Q: The target is bacterial 2,3-bisphosphoglycerate-dependent phosphoglycerate mutase.

Target sequence: MSKKLILFRHGKSDWSAVYKKDCDRNLTKRGIETAKTMGRLLSNATPDLVITSSAVRAKRTVELALQAGQWGCPVQVTNQLYEASPTQVLTIIHQVAIEINTLLLAGHEPTCSALASQLIGGGQLRFPTGAIARIDFDVDIWQQVTCGQGVLRWLLQPKLFQP

Starting antibody Fv, with its heavy chain (HC) and light chain (LC) each numbered sequentially: VH: EVQLVESGGGVVQPGRSLRLSCAASGFTISDYSMHWVRQAPGRGLEWVAVIFKRSNKKHYVDSVKGRFTISRDNSKNTLYLQMNSLRAEDTAVYFCASHGNREMFSLAYWGQGTLVTVSS VL: DIQMTQSPSSLSASVGDRVTITCRASQSVYEYLNWYQQKPGKAPNLLIFAASNLASGVPSRFSGSGSGTEFTLTISSLQPEDFAAYYCLQSYLAPQTFGQGTRLEIK

Structure prediction before any mutation:
């Protein structure tokens, strides 16, 4: 179909490190390796645009994935994806221009699983850190994306690609 | 270095056809969305058509729908505009243009243009 | 189709002046608004993309602002080479649409 959405939950982050705000919490060594692995998985189907949460862990995950997968696309950073509801993320999706066919959103739980479930018509999804899911829509423009229309093409969890 | 070079312009009578070419070098056109933009003498810019990268989906301005066809030949790295049933109002300089990787799909690269004159 | 209304249609100014050109969209185009400069007999050059980002090689005296339906191109201190035509372009939806243009001339 004509529009492809990829949801990417940031890599594992370090809860034991010293930080002033939750948004400043960074990735663990495992989180770094996961971001690179999942970035390489998309090397032959790279996104046209990445929009990431402003949280350090999300930005770092995208940066590492983009470098490892050699994605040749722009990256937008937005506060709107930090602690966003599924409805707020859908509003961001509706703002994406027609020329963009593959959109990647880097975000957080519980929003990744909740939004994915709403878009595909229900069900429970396990969205661990570093997981990616692709949902396809038969629409001409991103404004036409609505709940229940999505086809889940895959949900890939990092542990399947790491010893 | 990215270069776009248009050719195929000329003087034609109304109702006739013309095919414009845009030869690209310095990049692979199938990796980028390719556009045609025109400018009538003494007038502003008008976007005409796009062919999207990879998907090859096409869009046109309403005034040319059904008459113009955008296409590309990847083996020749060349973009085309087939213009049928030409009208006087199609008289313009025609530019081909493309986006870059970092410009959010804005038109960063342009050719020099080729003049099409439609007159009796 | 999204209509782009650009103002003023023409403007006379002196070297060193601060110049502002405005573009209004008939519906939101979010940040998908681009600005171009065109000198006579030449192709347009990209100045600003995504409302506020300066294109490579463009002098810092050019800046863009706005989002949604209202956008502004500013030249902070006009130089002799800045006398040209200026266009906004929305790239949110197809067909893409240019503003009518602004001719910037020496006073």
């Amino acid at each position: 179909m004509s529009k492809k959405l990829i949801l990417f939950r940031h890599g594992k982050s370090d809860w034991s490190a010293v930080y002033k705000k939750d948004c400043d919490r960074n990735l663990t060594k495992r989180g770094i390796e996961t971001a690179k692995t999942m970035g390489r998985l998309l090397s032959n189907a790279t996104p046209d645009l990445v929009i990431t949460s402003s949280a350090v862990r999300a930005k770092r995950t995208v940066e590492l994935a983009l470098q490892a997968g050699q994605w040749g696309c722009p990256v937008q950073v937005t506060n709107q994806l930090y602690e966003a509801s599924p409805t707020q993320v859908l509003t961001i999706i509706h703002q994406v221009a027609i020329e963009i066919n593959t959109l990647l959103l880097a975000g957080h739980e519980p929003t990744c699983s909740a939004l994915a479930s709403q878009l595909i018509g229900g069900g429970q999804l396990r969205f661990p850190t570093g997981a990616i899911a692709r949902i396809d829509f038969d629409v001409d423009i991103w404004q036409q994306v609505t709940c229940g229309q999505g086809v889940l093409r895959w949900l890939l969890q990092p542990k399947l690609f790491q010893p | 270095e990215v270069q776009l070079v248009e050719s195929g312009g000329g003087v034609v009578q109304p109702g006739r056809s013309l095919r414009l070419s845009c030869a690209a070098s310095g990049f692979t056109i199938s990796d980028y969305s390719m556009h045609w933009v025109r400018q009538a003498p003494g007038r502003g810019l008008e976007w005409v058509a796009v062919i999207f990268k990879r998907s090859n989906k096409k869009h046109y301005v309403d005034s040319v729908k059904g008459r113009f066809t955008i296409s590309r030949d990847n083996s020749k790295n060349t973009l085309y505009l087939q213009m049928n049933s030409l009208r006087a109002e199609d008289t313009a300089v025609y530019f081909c243009a493309s986006h870059g990787n970092r410009e959010m799909f804005s038109l960063a690269y342009w050719g020099q243009g080729t003049l099409v004159t439609v007159s009796s | 189709d999204i209509q782009m209304t650009q103002s003023p249609s023409s403007l006379s100014a002196s070297v060193g002046d601060r110049v502002t050109i405005t573009c209004r969209a008939s519906q939101s185009v979010y940040e998908y608004l681009n600005w171009y400069q065109q000198k006579p007999g030449k192709a347009p050059n990209l100045l600003i993309f995504a409302a506020s980002n300066l294109a490579s090689g463009v002098p810092s005296r050019f800046s863009g602002s706005g989002s949604g339906t209202e956008f502004t191109l500013t030249i902070s201190s006009l130089q002799p080479e800045d006398f040209a035509a200026y266009y906004c372009l929305q790239s949110y939806l197809a067909p893409q649409t240019f503003g009518q243009g602004t001719r910037l001339e020496i006073k």

A: Every structure and binding effect discussed here is computed, and none is measured.

Q: Does HC K53D weaken the predicted interaction with the target?

A: Yes, it weakens it greatly. HC K53, in CDR-H2, lies against target D48 and forms a salt bridge with it. With aspartate there, no reliable bound structure emerges, probably because an attraction becomes a repulsion between two acids. The starting sequence remains the working design.

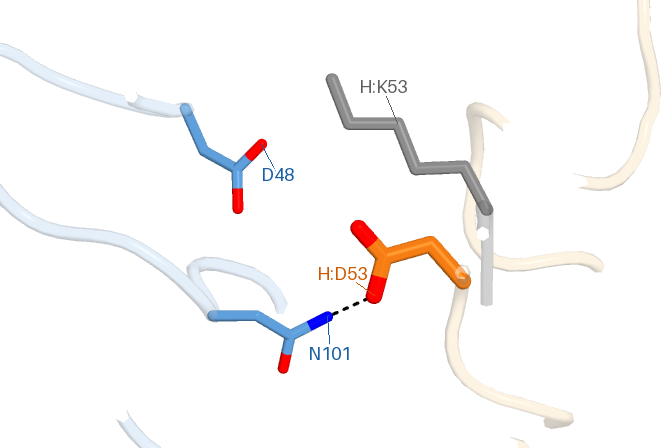
HC K53D near target D48 and N101, with the old side chain in gray, the new one in orange and target residues in blue. Throughout, dashed lines are the polar contacts of just the one model drawn; the discussion ignores those that don't recur across predictions.

Q: Tell me if HC M104L/LC Y92S compromises predicted binding.

A: Yes, severely, and the pair is dropped. HC M104, in CDR-H3, rests on target L49, P74 and Q76. LC Y92, in CDR-L3, covers target Q95, V96, A97 and Q143, and hydrogen-bonds to Q143 and the backbones of H94 and I98. The mutant cannot be placed on the target with confidence. Serine would leave much of the tyrosine's patch bare, but this mutant cannot separate the two edits.

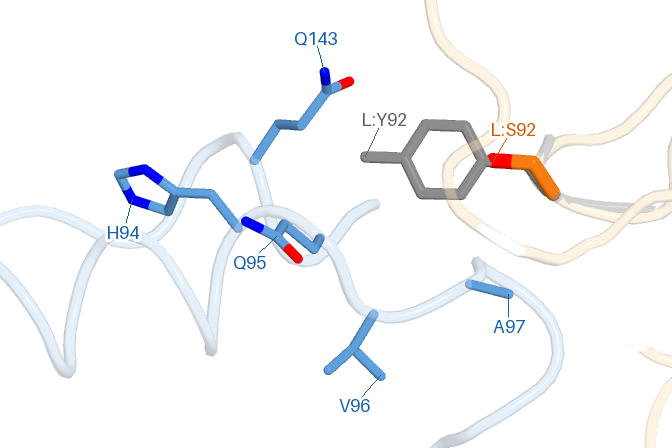
LC Y92S laid onto the earlier design's pose, with target H94, Q95, V96, A97 and Q143.

Q: Claim: the HC F52R mutant and the working design are predicted to bind about equally. True or false?

A: False; the mutant is predicted to bind better and becomes the working design. The phenylalanine in CDR-H2 packs against target I98 and E99. Arginine keeps the I98 contact and adds hydrogen bonds to that residue's backbone and to target N101. Nearby, HC K53 gains a salt bridge with target E99, and HC K57 gains one with target D140. These polar links seem to outweigh a few lost packing contacts and the like charge of target K3 close by.

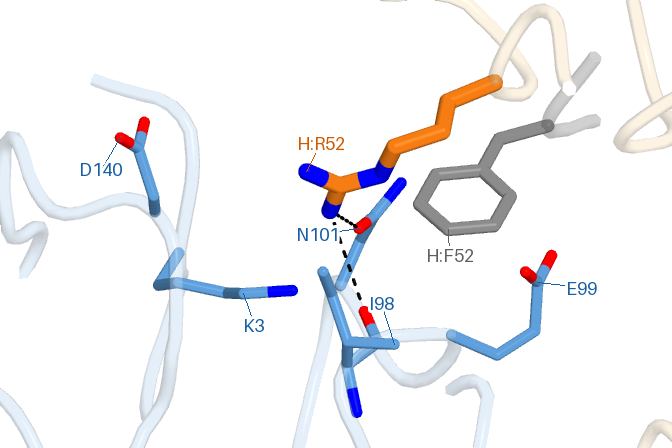
HC F52R among target K3, I98, E99, N101 and D140.

Q: Rate LC Y92D as positive, negative, or null for predicted affinity.

A: Strongly negative, most likely, so tyrosine stays. Its contacts along target H94 to I98 and with Q143 give way to a complex too uncertain to describe. A short, charged aspartate is presumably a poor substitute for a broad ring on this largely uncharged patch.

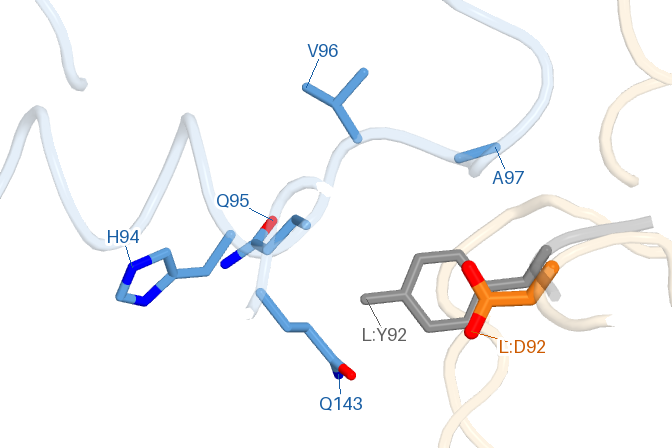
LC Y92D laid onto the earlier design's pose, with target H94, Q95, V96, A97 and Q143.

Q: Does HC G100N weaken the modelled interaction?

A: No, the modelled interaction is essentially unaffected. Although the position is in CDR-H3, neither glycine nor asparagine makes lasting contact with the target. The working design keeps its glycine.

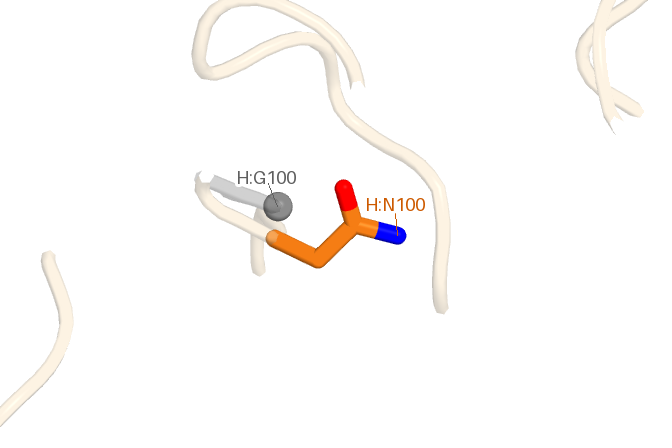
HC G100N, with no target residue close enough to be drawn.

Q: Tell me if LC Q96R compromises binding in the predictions.

A: Yes, predicted binding is badly compromised, and the edit is discarded. The glutamine in CDR-L3 has no stable target contact, whereas arginine reaches target E99 and forms a salt bridge. However, HC K53 loses its salt bridge and backbone hydrogen bond to E99, and HC H99 loses its hydrogen bond to the same glutamate. The newcomer appears to displace better partners.

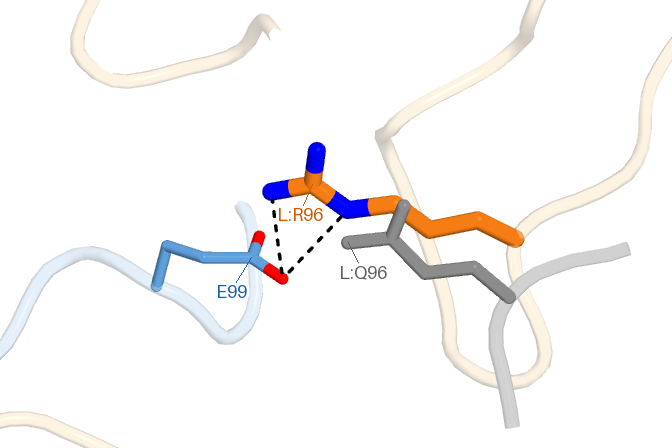
LC Q96R beside target E99.

Q: Claim: the HC K53R/LC A94Y mutant and the working design have about the same predicted affinity. True or false?

A: False; the mutant's predicted affinity is higher, and both edits are carried forward. HC R53 repeats the lysine's salt bridges with target D48 and E99 and its hydrogen bond to the E99 backbone. In CDR-L3, LC A94 only grazes target I98, while tyrosine packs against it and hydrogen-bonds to target E99, as HC H99 gives up its own bond there. The new contacts are the tyrosine's, but neither edit appears alone, so the credit belongs to the pair.

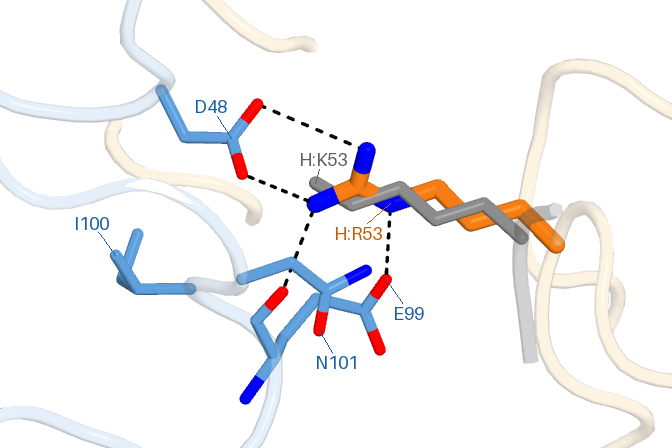
HC K53R with target D48, E99, I100 and N101.

Q: Rate HC H59W as positive, negative, or null for computed affinity.

A: Positive, most likely, and it joins the working design. The histidine in CDR-H2 hardly reaches target I98, but tryptophan lies against both I98 and D140. HC R52 also gains packing and a backbone hydrogen bond with target E99. The larger ring plausibly fills space that histidine leaves open.

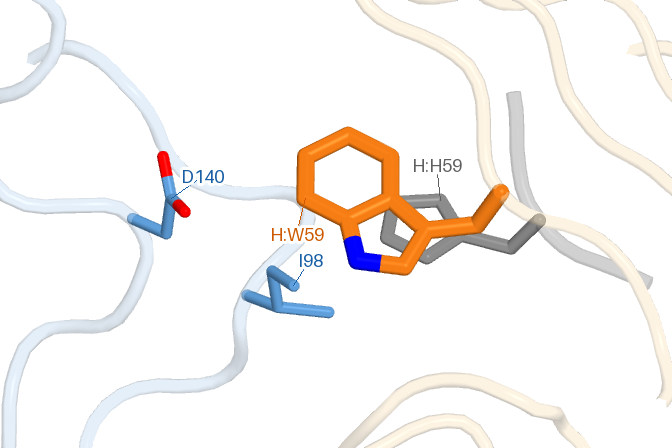
HC H59W next to target I98 and D140.

Q: Does LC Y92H weaken the predicted interaction?

A: Yes, it weakens it sharply, so it is not kept. Histidine retains the backbone-to-backbone hydrogen bond with target I98 and the packing on A97, and finds a hydrogen bond to the Q95 backbone. It loses the packing on target Q95, V96 and Q143, along with the hydrogen bonds to H94 and Q143. CDR-H3 shifts too, with HC M104 leaving target L49 and P74. A smaller, more polar ring seems unable to cover this patch.

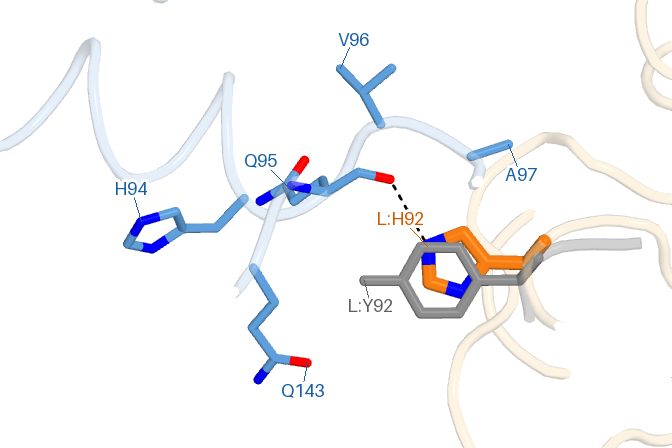
LC Y92H with target H94, Q95, V96, A97 and Q143.

Q: Tell me if HC R53G compromises modelled binding.

A: Yes, modelled binding suffers, and arginine stays. Its salt bridges with target D48 and E99 and its hydrogen bond to the E99 backbone all disappear. Glycine has no side chain to offer these acids, which probably accounts for the loss.

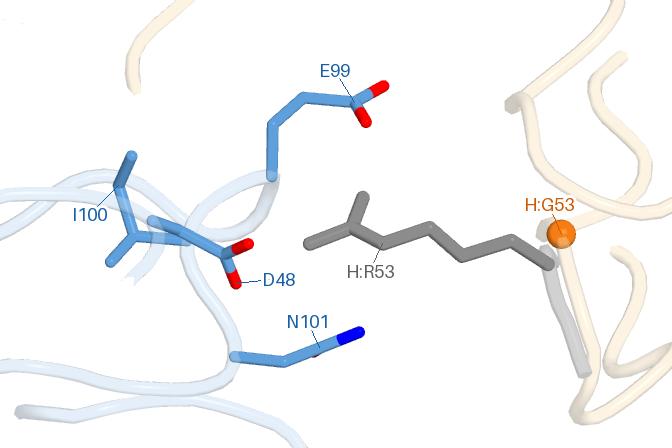
HC R53G with target D48, E99, I100 and N101.

Q: Claim: the HC M104L/LC Y94R mutant and the working design are expected to bind about equally. True or false?

A: False; the mutant is expected to bind far worse, and neither edit is adopted. Leucine keeps the methionine's contacts with target L49 and P74 and adds Q76. LC R94 still packs on target I98 and replaces the tyrosine's hydrogen bond to E99 with a salt bridge. Meanwhile, HC S33 loses its hydrogen bond to target E99, and HC R52 loses those to the I98 backbone and N101. This resembles the disruption seen with LC Q96R, though the leucine cannot be cleared of blame.

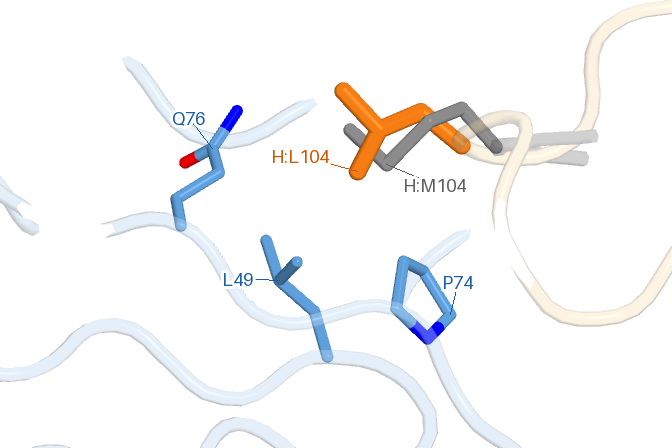
HC M104L against target L49, P74 and Q76.

Q: Rate HC R53H as positive, negative, or null for predicted affinity.

A: Negative, most likely, leaving the working design unchanged. Histidine hydrogen-bonds to target D48 and touches N101, but makes neither of arginine's salt bridges and misses the E99 backbone. Together with the aspartate and glycine mutants, this suggests that the site needs a long, positively charged side chain.

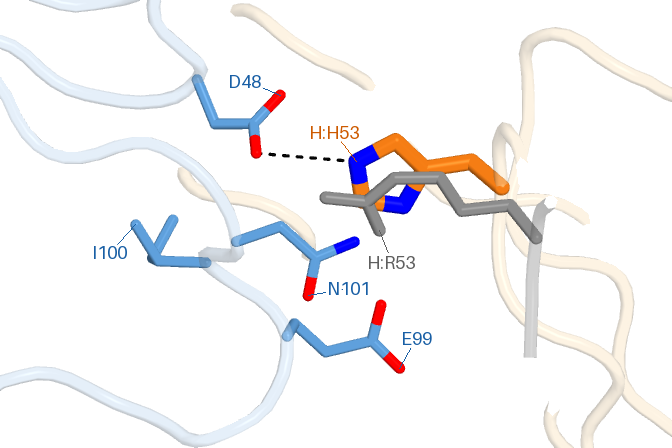
HC R53H with target D48, E99, I100 and N101.

Q: Does LC Y92F weaken the computed interaction?

A: No, the computed interaction is about the same, and tyrosine is retained. Phenylalanine loses the hydrogen bonds to target Q143 and the H94 backbone, yet preserves the packing on Q95, V96, A97 and Q143 and the backbone bond with I98. Given how histidine and aspartate fare, the large hydrophobic ring appears to matter much more than the hydroxyl.

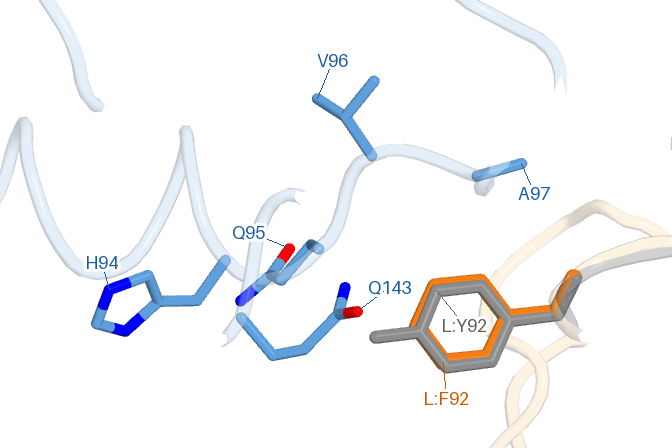
LC Y92F with target H94, Q95, V96, A97 and Q143.

Q: Tell me if HC H35K compromises predicted binding.

A: Yes, predicted binding is weaker, so the edit is set aside. The histidine in CDR-H1 just brushes target E99, and lysine forms a salt bridge with it. Elsewhere, HC R102 leaves target G72 and HC M104 leaves L49 and P74, while HC M104, F105 and K57 pick up other contacts. Another charge beside an already well-partnered glutamate may unsettle the fit, though the contacts give no clear cause.

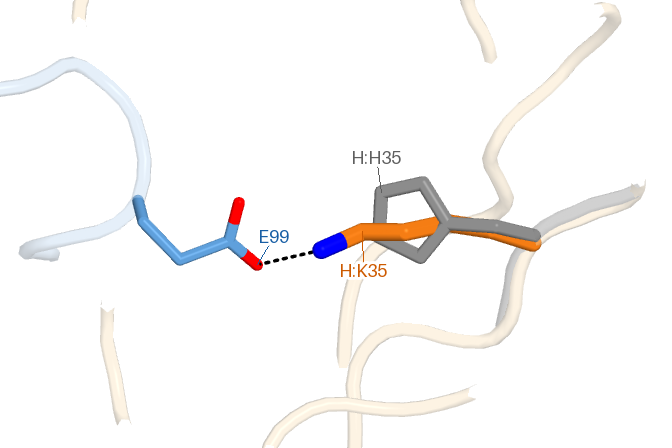
HC H35K beside target E99.

Q: Claim: the HC R54N mutant and the working design bind about equally in the predictions. True or false?

A: True, they are predicted to bind about equally, and the edit is not taken up. Neither residue at this CDR-H2 position engages the target consistently. Unlike the charge at HC position 53, this one seems dispensable.

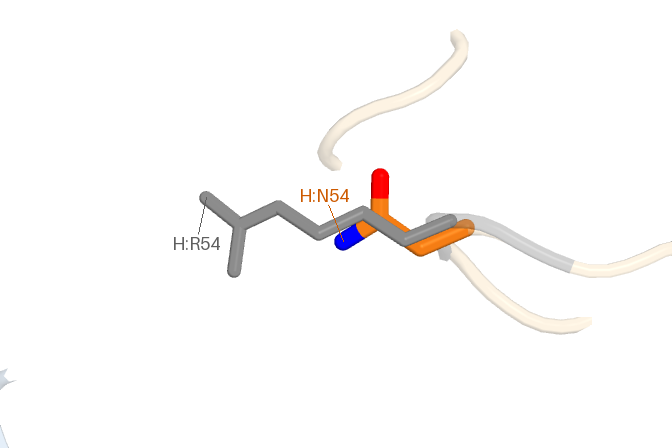
HC R54N, with no target residue near enough to be drawn.

Q: Which design comes out best overall?

A: The one carrying HC F52R/K53R/H59W and LC A94Y. It is predicted to bind far better than the starting antibody, with a confidently modelled interface.

Its sequence is: VH: EVQLVESGGGVVQPGRSLRLSCAASGFTISDYSMHWVRQAPGRGLEWVAVIRRRSNKKWYVDSVKGRFTISRDNSKNTLYLQMNSLRAEDTAVYFCASHGNREMFSLAYWGQGTLVTVSS VL: DIQMTQSPSSLSASVGDRVTITCRASQSVYEYLNWYQQKPGKAPNLLIFAASNLASGVPSRFSGSGSGTEFTLTISSLQPEDFAAYYCLQSYLYPQTFGQGTRLEIK

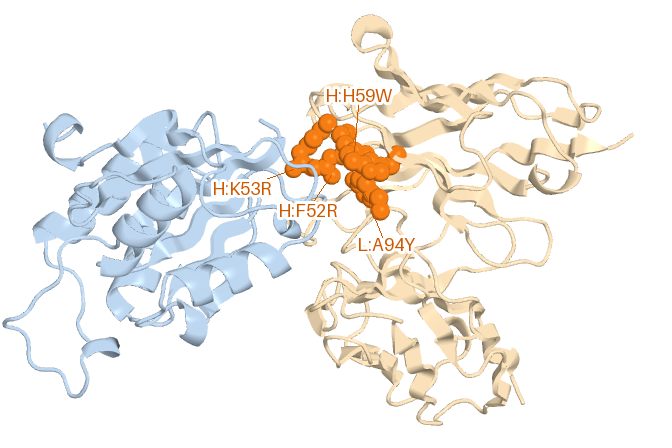
The whole final complex, with the target in pale blue, the binder in pale orange and side chains that differ from the start as orange spheres.

Q: What does this target want from a binder?

A: The predictions favor a grip centered on the target's stretch from H94 to N101, especially I98 and E99. They favor a large hydrophobic aromatic at LC 92, either tyrosine or phenylalanine, over target Q95 to A97 and Q143. Arginine at HC 52 supplies hydrogen bonds to the target backbone and N101, and a long basic side chain at HC 53 bridges target D48 and E99. Tryptophan at HC 59 covers target I98, as does tyrosine at LC 94, although that tyrosine's benefit is seen only alongside HC K53R.

Around this core, HC K57 pairs with target D140, HC M104 rests on L49 and P74, and HC F105 on D48, E99 and I100, though their separate contributions are unknown. The edits at HC 54 and HC 100 make little difference.

The predictions disfavor small or strongly polar replacements at LC 92 and loss of the positive charge at HC 53. They also disfavor adding more basic residues around target E99, from LC 96, HC 35 and possibly LC 94: each of those mutants gains a salt bridge but loses existing contacts and is predicted to bind worse.